# Designing a minibinder for 16S rRNA aminocarboxypropyltransferase

Target, 16S rRNA aminocarboxypropyltransferase: MKDFRLHIYHARQCDPKKCTGKRLKKFDLVRLHEKIHSLPKGSILLDPMAEKSLSPADSKISDMIVLDCSWNTVEEIFPKLLRRKLQHRALPYLLASNPVNFGKPFKLNSAEAFAAALYILGNKDQAEKILSKFRWGHTFLELNREPLEDYSKANNSEDIIQIQNEYI

Starting minibinder: MNLSKNSKDAREEILVLSVARQIRAKLRQMDLDDIDGFTETINLGGKDFTVTVEVLPNEDDDDNYKIVKGEIEVDGNEYIFFARIDKQ

All structures and binding outcomes here were predicted by computation, and none was measured.

## The Trp71 patch and the binder's loops

The first mutant changed the binder's Ile80 to Val, a swap predicted to be tolerated. In strand 4, isoleucine had rested against the target's Trp71 and Glu75. The shorter valine reached only Trp71, suggesting that the Glu75 contact was dispensable. The starting design remained the baseline.

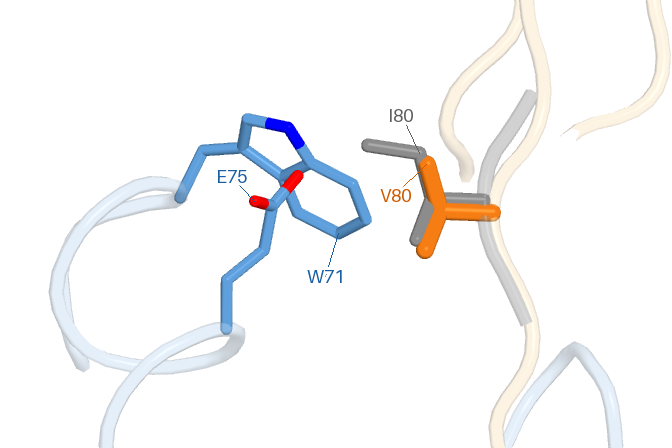
Ile80 to Val beside Trp71 and Glu75, with the old side chain gray, the new one orange and target residues blue. Only one of the repeated predictions is pictured each time, with dashes for its possible hydrogen bonds; the description keeps to bonds found in a majority of the models.

Met1 to Tyr was predicted to be neutral and was not kept. The terminal methionine had touched the target's Pro48. Tyrosine added Leu46, Asp47, Leu91, Leu108 and Ala113, with hydrogen bonds to the Leu91 and Leu108 backbones, while the binder's Ile80 left Trp71. More contact did not mean a better design.

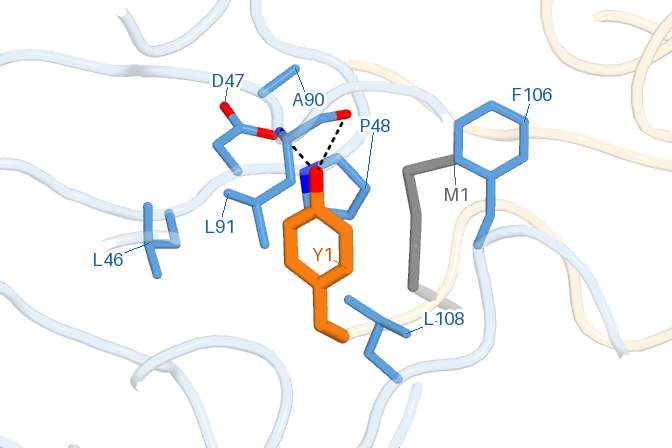
Met1 to Tyr among target residues including Pro48, Leu91 and Leu108.

Asn58 to Tyr also left predicted binding unchanged and was dropped. Both side chains at this loop position only grazed the target's Arg83, so the ring found little to lie against.

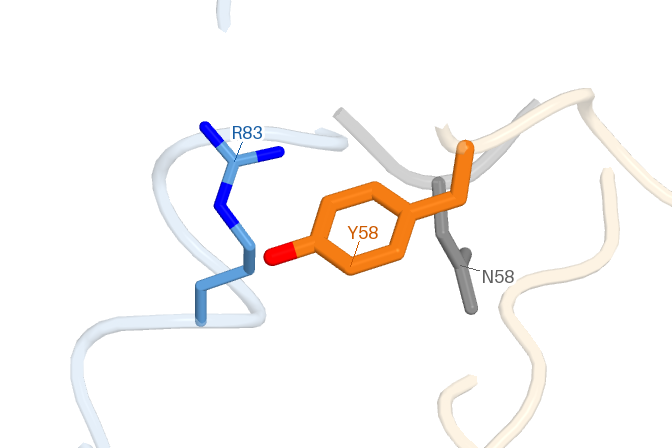
Asn58 to Tyr near the target's Arg83.

## Helix 1 and the Phe106 region

Glu13 to His was predicted to improve binding and became the baseline. In helix 1, glutamate had leaned on the target's Phe106 and formed a salt bridge with Lys107. Histidine kept only the Phe106 contact. The binder's Ala10 also reached the target's Ile168, while its Met1 and Leu3 withdrew from the Pro48 region. A ring may suit the aromatic neighbor better than a carboxylate does.

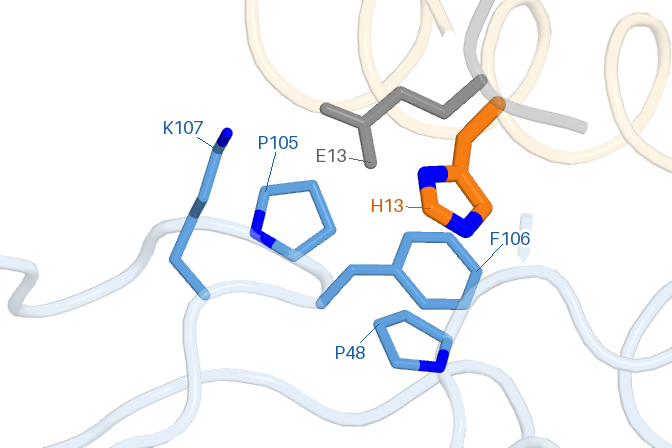
Glu13 to His with the target's Pro105, Phe106 and Lys107.

The next mutant combined Ser7 to Leu with Asn58 to Asp and was predicted to be advantageous, so both swaps entered the baseline. Serine in helix 1 had hardly reached the target's Ile168, whereas leucine packed against it, a natural hydrophobic pairing. Position 58 had no stable contact before or after, but the binder's Asp60 gained a salt bridge with the target's Arg83, and its Arg84 approached the like-charged target Lys85. Leucine offered the more direct explanation, though neither swap was tested alone.

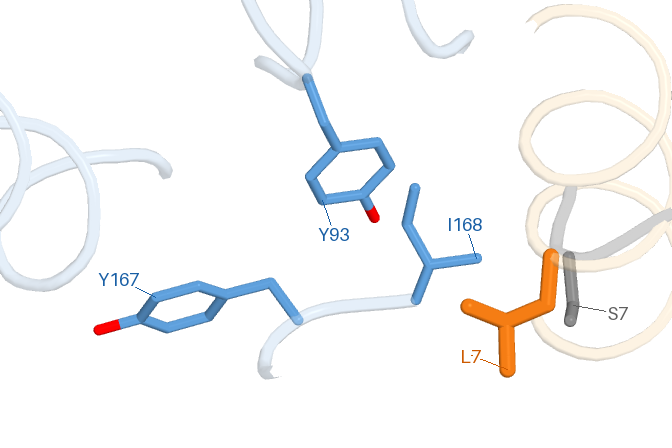
Ser7 to Leu beside the target's Tyr93, Tyr167 and Ile168.

## The charged edges and Met49

Asp60 to Glu with Ile80 to Met was predicted to be tolerated, and the baseline stood. Glu60 still touched the target's Arg83 but lost the salt bridge, as did the binder's Glu59. Met80 extended from the target's Trp71 to Glu75, and the repulsion near Lys85 eased. These changes may have offset one another.

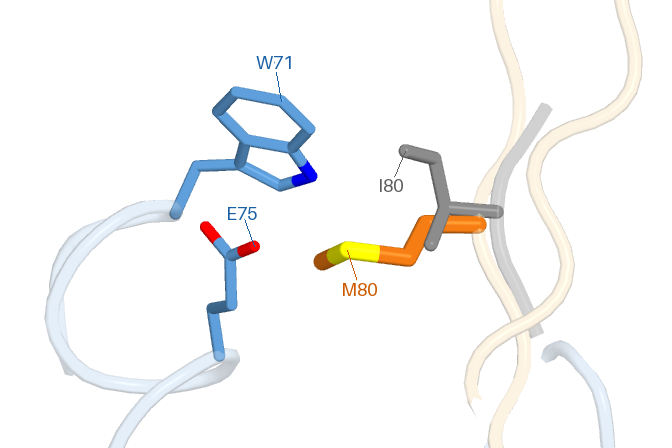
Ile80 to Met against the target's Trp71 and Glu75.

A mutant carrying Met1 to Lys, Arg24 to Leu, Glu59 to Asp and Lys69 to Thr was predicted to be severely damaging and was discarded. Leu24 in helix 1 still touched the target's Glu51 but could not replace arginine's hydrogen bond to the Met49 backbone. The shorter Asp59 and Thr69 lost salt bridges to the target's Arg83 and Glu75, respectively, while position 1 lost only a faint contact. The combined polar losses plausibly explained the decline, but no single swap could be blamed.

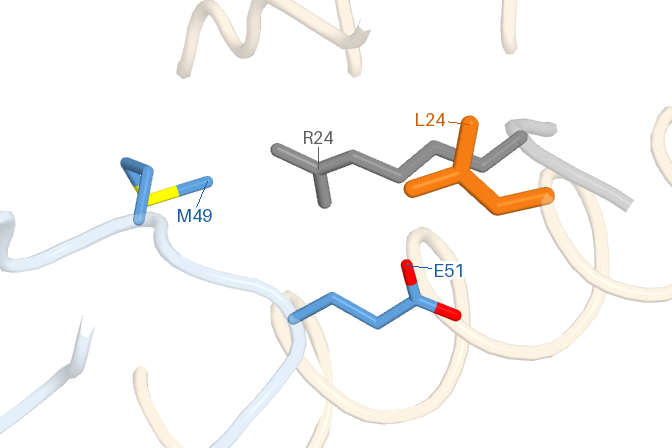
Arg24 to Leu near the target's Met49 and Glu51.

Val16 to Thr made no appreciable predicted difference and was not retained. Either side chain merely brushed the target's Met49 from helix 1. Elsewhere, the binder's Tyr79 met Met49 and its Arg84 moved away from the target's Lys85, without evident benefit.

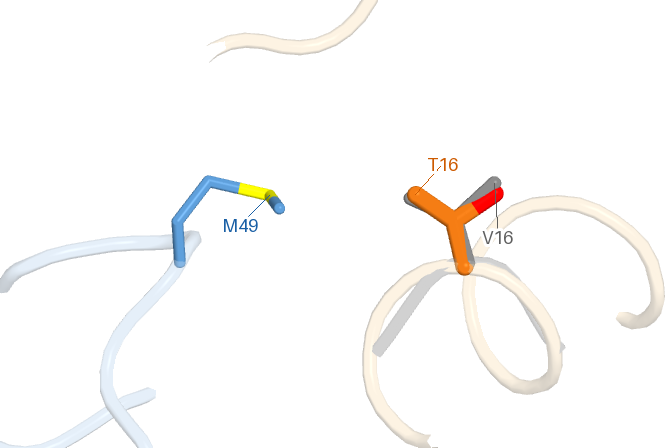
Val16 to Thr near the target's Met49.

## The Glu75 to Arg83 helix and the helix 1 face

Asn2 to Ser, Ile14 to Val, Glu59 to Pro and Arg84 to Met were together predicted to improve binding, and all joined the baseline. Position 2 stayed out of contact. Val14 held the target's Phe106 but released Ile168. Pro59 traded a salt bridge with the target's Arg83 for packing on Pro79. In strand 4, Met84 replaced a positive charge near the target's Lys85 with a nonpolar contact on Leu82, and the binder's Ile67 reached the target's Phe78. Better hydrophobic coverage of this target helix was a plausible cause, though the swaps were not separated.

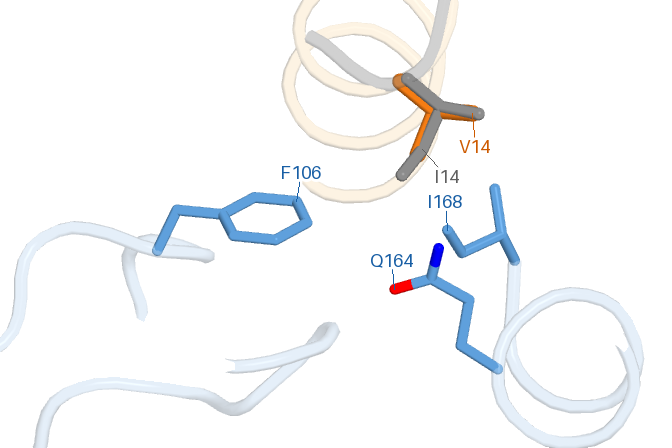
Ile14 to Val with the target's Phe106, Gln164 and Ile168.

Combining Arg21 to Gly, Arg24 to Lys, Leu56 to Arg and Ile80 to Tyr was predicted to impair binding, so the mutant was set aside. Gly21 lost a hydrogen bond to the target's Glu51 backbone, and glycine tends to loosen helices. Lys24 preserved the bond to Met49 and added a salt bridge with Glu51, and Tyr80 stayed on Trp71. Arg56 only skimmed the target's Glu75, where leucine had packed, and the binder's Ile67 lost the target's Pro79 and Leu82. The losses apparently outweighed the added charge pairing.

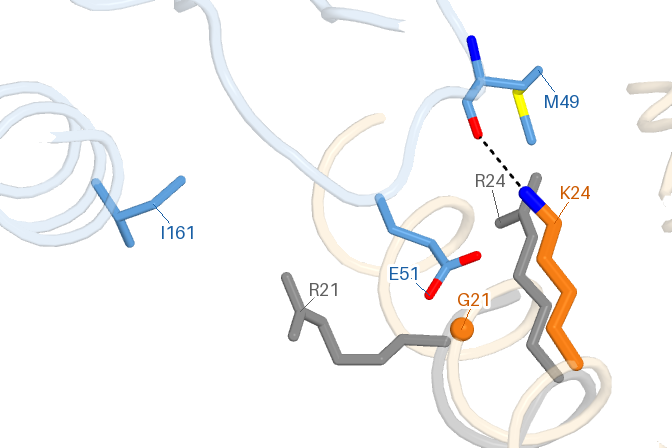
Arg24 to Lys and Arg21 to Gly with the target's Met49, Glu51 and Ile161.

Asn6 to Tyr, Val14 to Phe, Leu17 to Phe and Phe82 to Trp were jointly predicted to impair binding sharply, and none was kept. Tyr6 lay along the target's Gly103 to Pro105 loop but lost asparagine's hydrogen bond to the Gly103 backbone. Phe14 left the target's Phe106 for Gln164, Asn165 and Ile168, and Phe17 left Met49 for Glu51 and Ile161. Trp82 in strand 4 kept the target's Glu75 and Phe78 but lost Val74. The larger rings probably disturbed a close fit, although their separate effects were unknown.

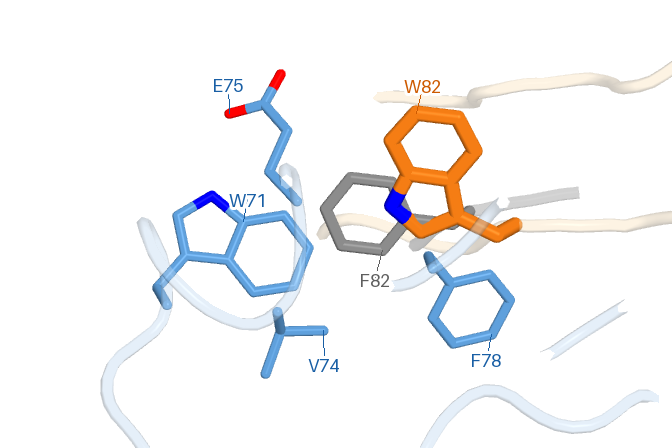
Phe82 to Trp with the target's Trp71, Val74, Glu75 and Phe78.

## Around Trp71 and Met49

Asp61 to Asn with Ile80 to Leu was predicted to be neutral, leaving the baseline in place. Loop position 61 had no lasting target contact in either form, and leucine sat on the target's Trp71 as its isomer had.

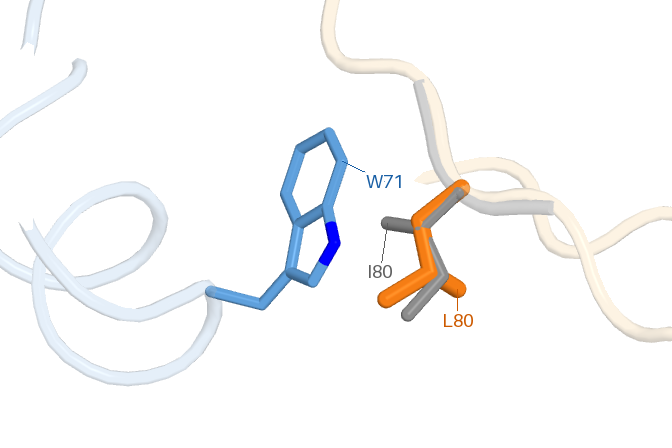
Ile80 to Leu, from the paired swap, beside the target's Trp71.

Leu17 to Val was predicted to be tolerated but was not adopted. Leucine had packed on the target's Met49, while valine only grazed Pro48, Met49 and Ala50. Tight packing from this helix position therefore seemed unnecessary.

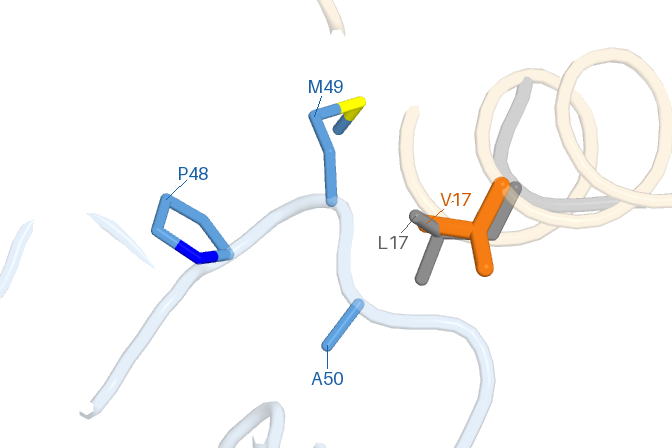
Leu17 to Val near the target's Pro48, Met49 and Ala50.

On its own, Ile80 to Leu left predicted binding about level and was not carried forward. Contact with the target's Trp71 persisted, suggesting that the exact branching mattered little.

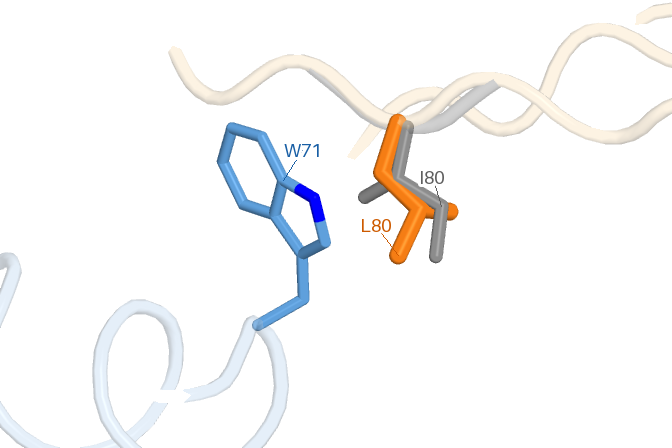
Ile80 to Leu alone against the target's Trp71.

Pairing Val16 to Ala with Ile80 to Leu was likewise predicted to be tolerated, without displacing the baseline. Ala16 remained at the fringe of the target's Met49, and Leu80 stayed on Trp71. The binder's Phe81 lost Met49 at no evident cost.

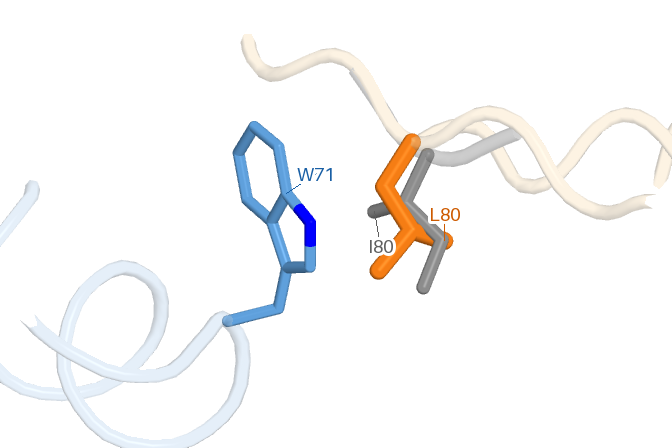
Ile80 to Leu, from the mutant with Ala16, beside the target's Trp71.

## What the target wants

The best design carried Asn2 to Ser, Ser7 to Leu, Glu13 to His, Ile14 to Val, Asn58 to Asp, Glu59 to Pro and Arg84 to Met. It was predicted to bind far better than the start, with a confidently modelled interface.

Final minibinder: MSLSKNLKDAREHVLVLSVARQIRAKLRQMDLDDIDGFTETINLGGKDFTVTVEVLPDPDDDDNYKIVKGEIEVDGNEYIFFAMIDKQ

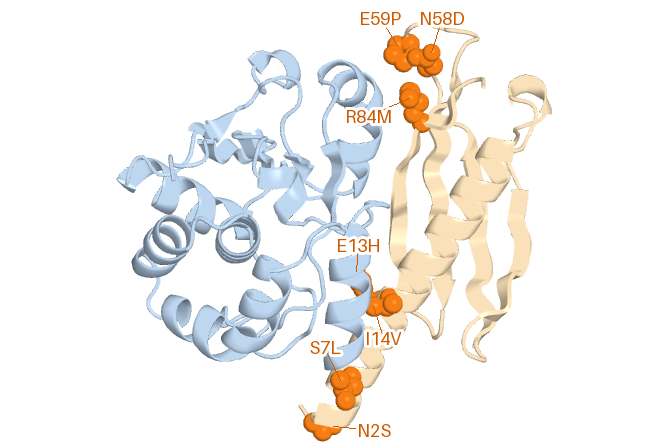
The final complex, with the target pale blue, the binder pale orange and side chains that differ from the start as orange spheres.

The predictions favored nonpolar coverage of two target surfaces. In helix 1, the binder's Leu7, Ala10 and Val14 covered the patch formed by Tyr93, Pro105, Phe106 and Ile168, with histidine preferred over glutamate at position 13. The binder's Pro59, Ile67, Phe82 and Met84 covered the target helix from Val74 to Leu82. Binder position 80 accepted various aliphatic side chains against Trp71, and positions 16 and 17 tolerated smaller ones.

The favored design also kept polar anchors. The binder's Asn6, Arg21 and Arg24 bonded to the target backbone, while its Arg28, Asp60 and Lys69 paired with the target's Glu51, Arg83 and Glu75, respectively. The predictions argued against removing several anchors at once, or enlarging positions 6, 14, 17 and 82 together, though these warnings came only from combined swaps.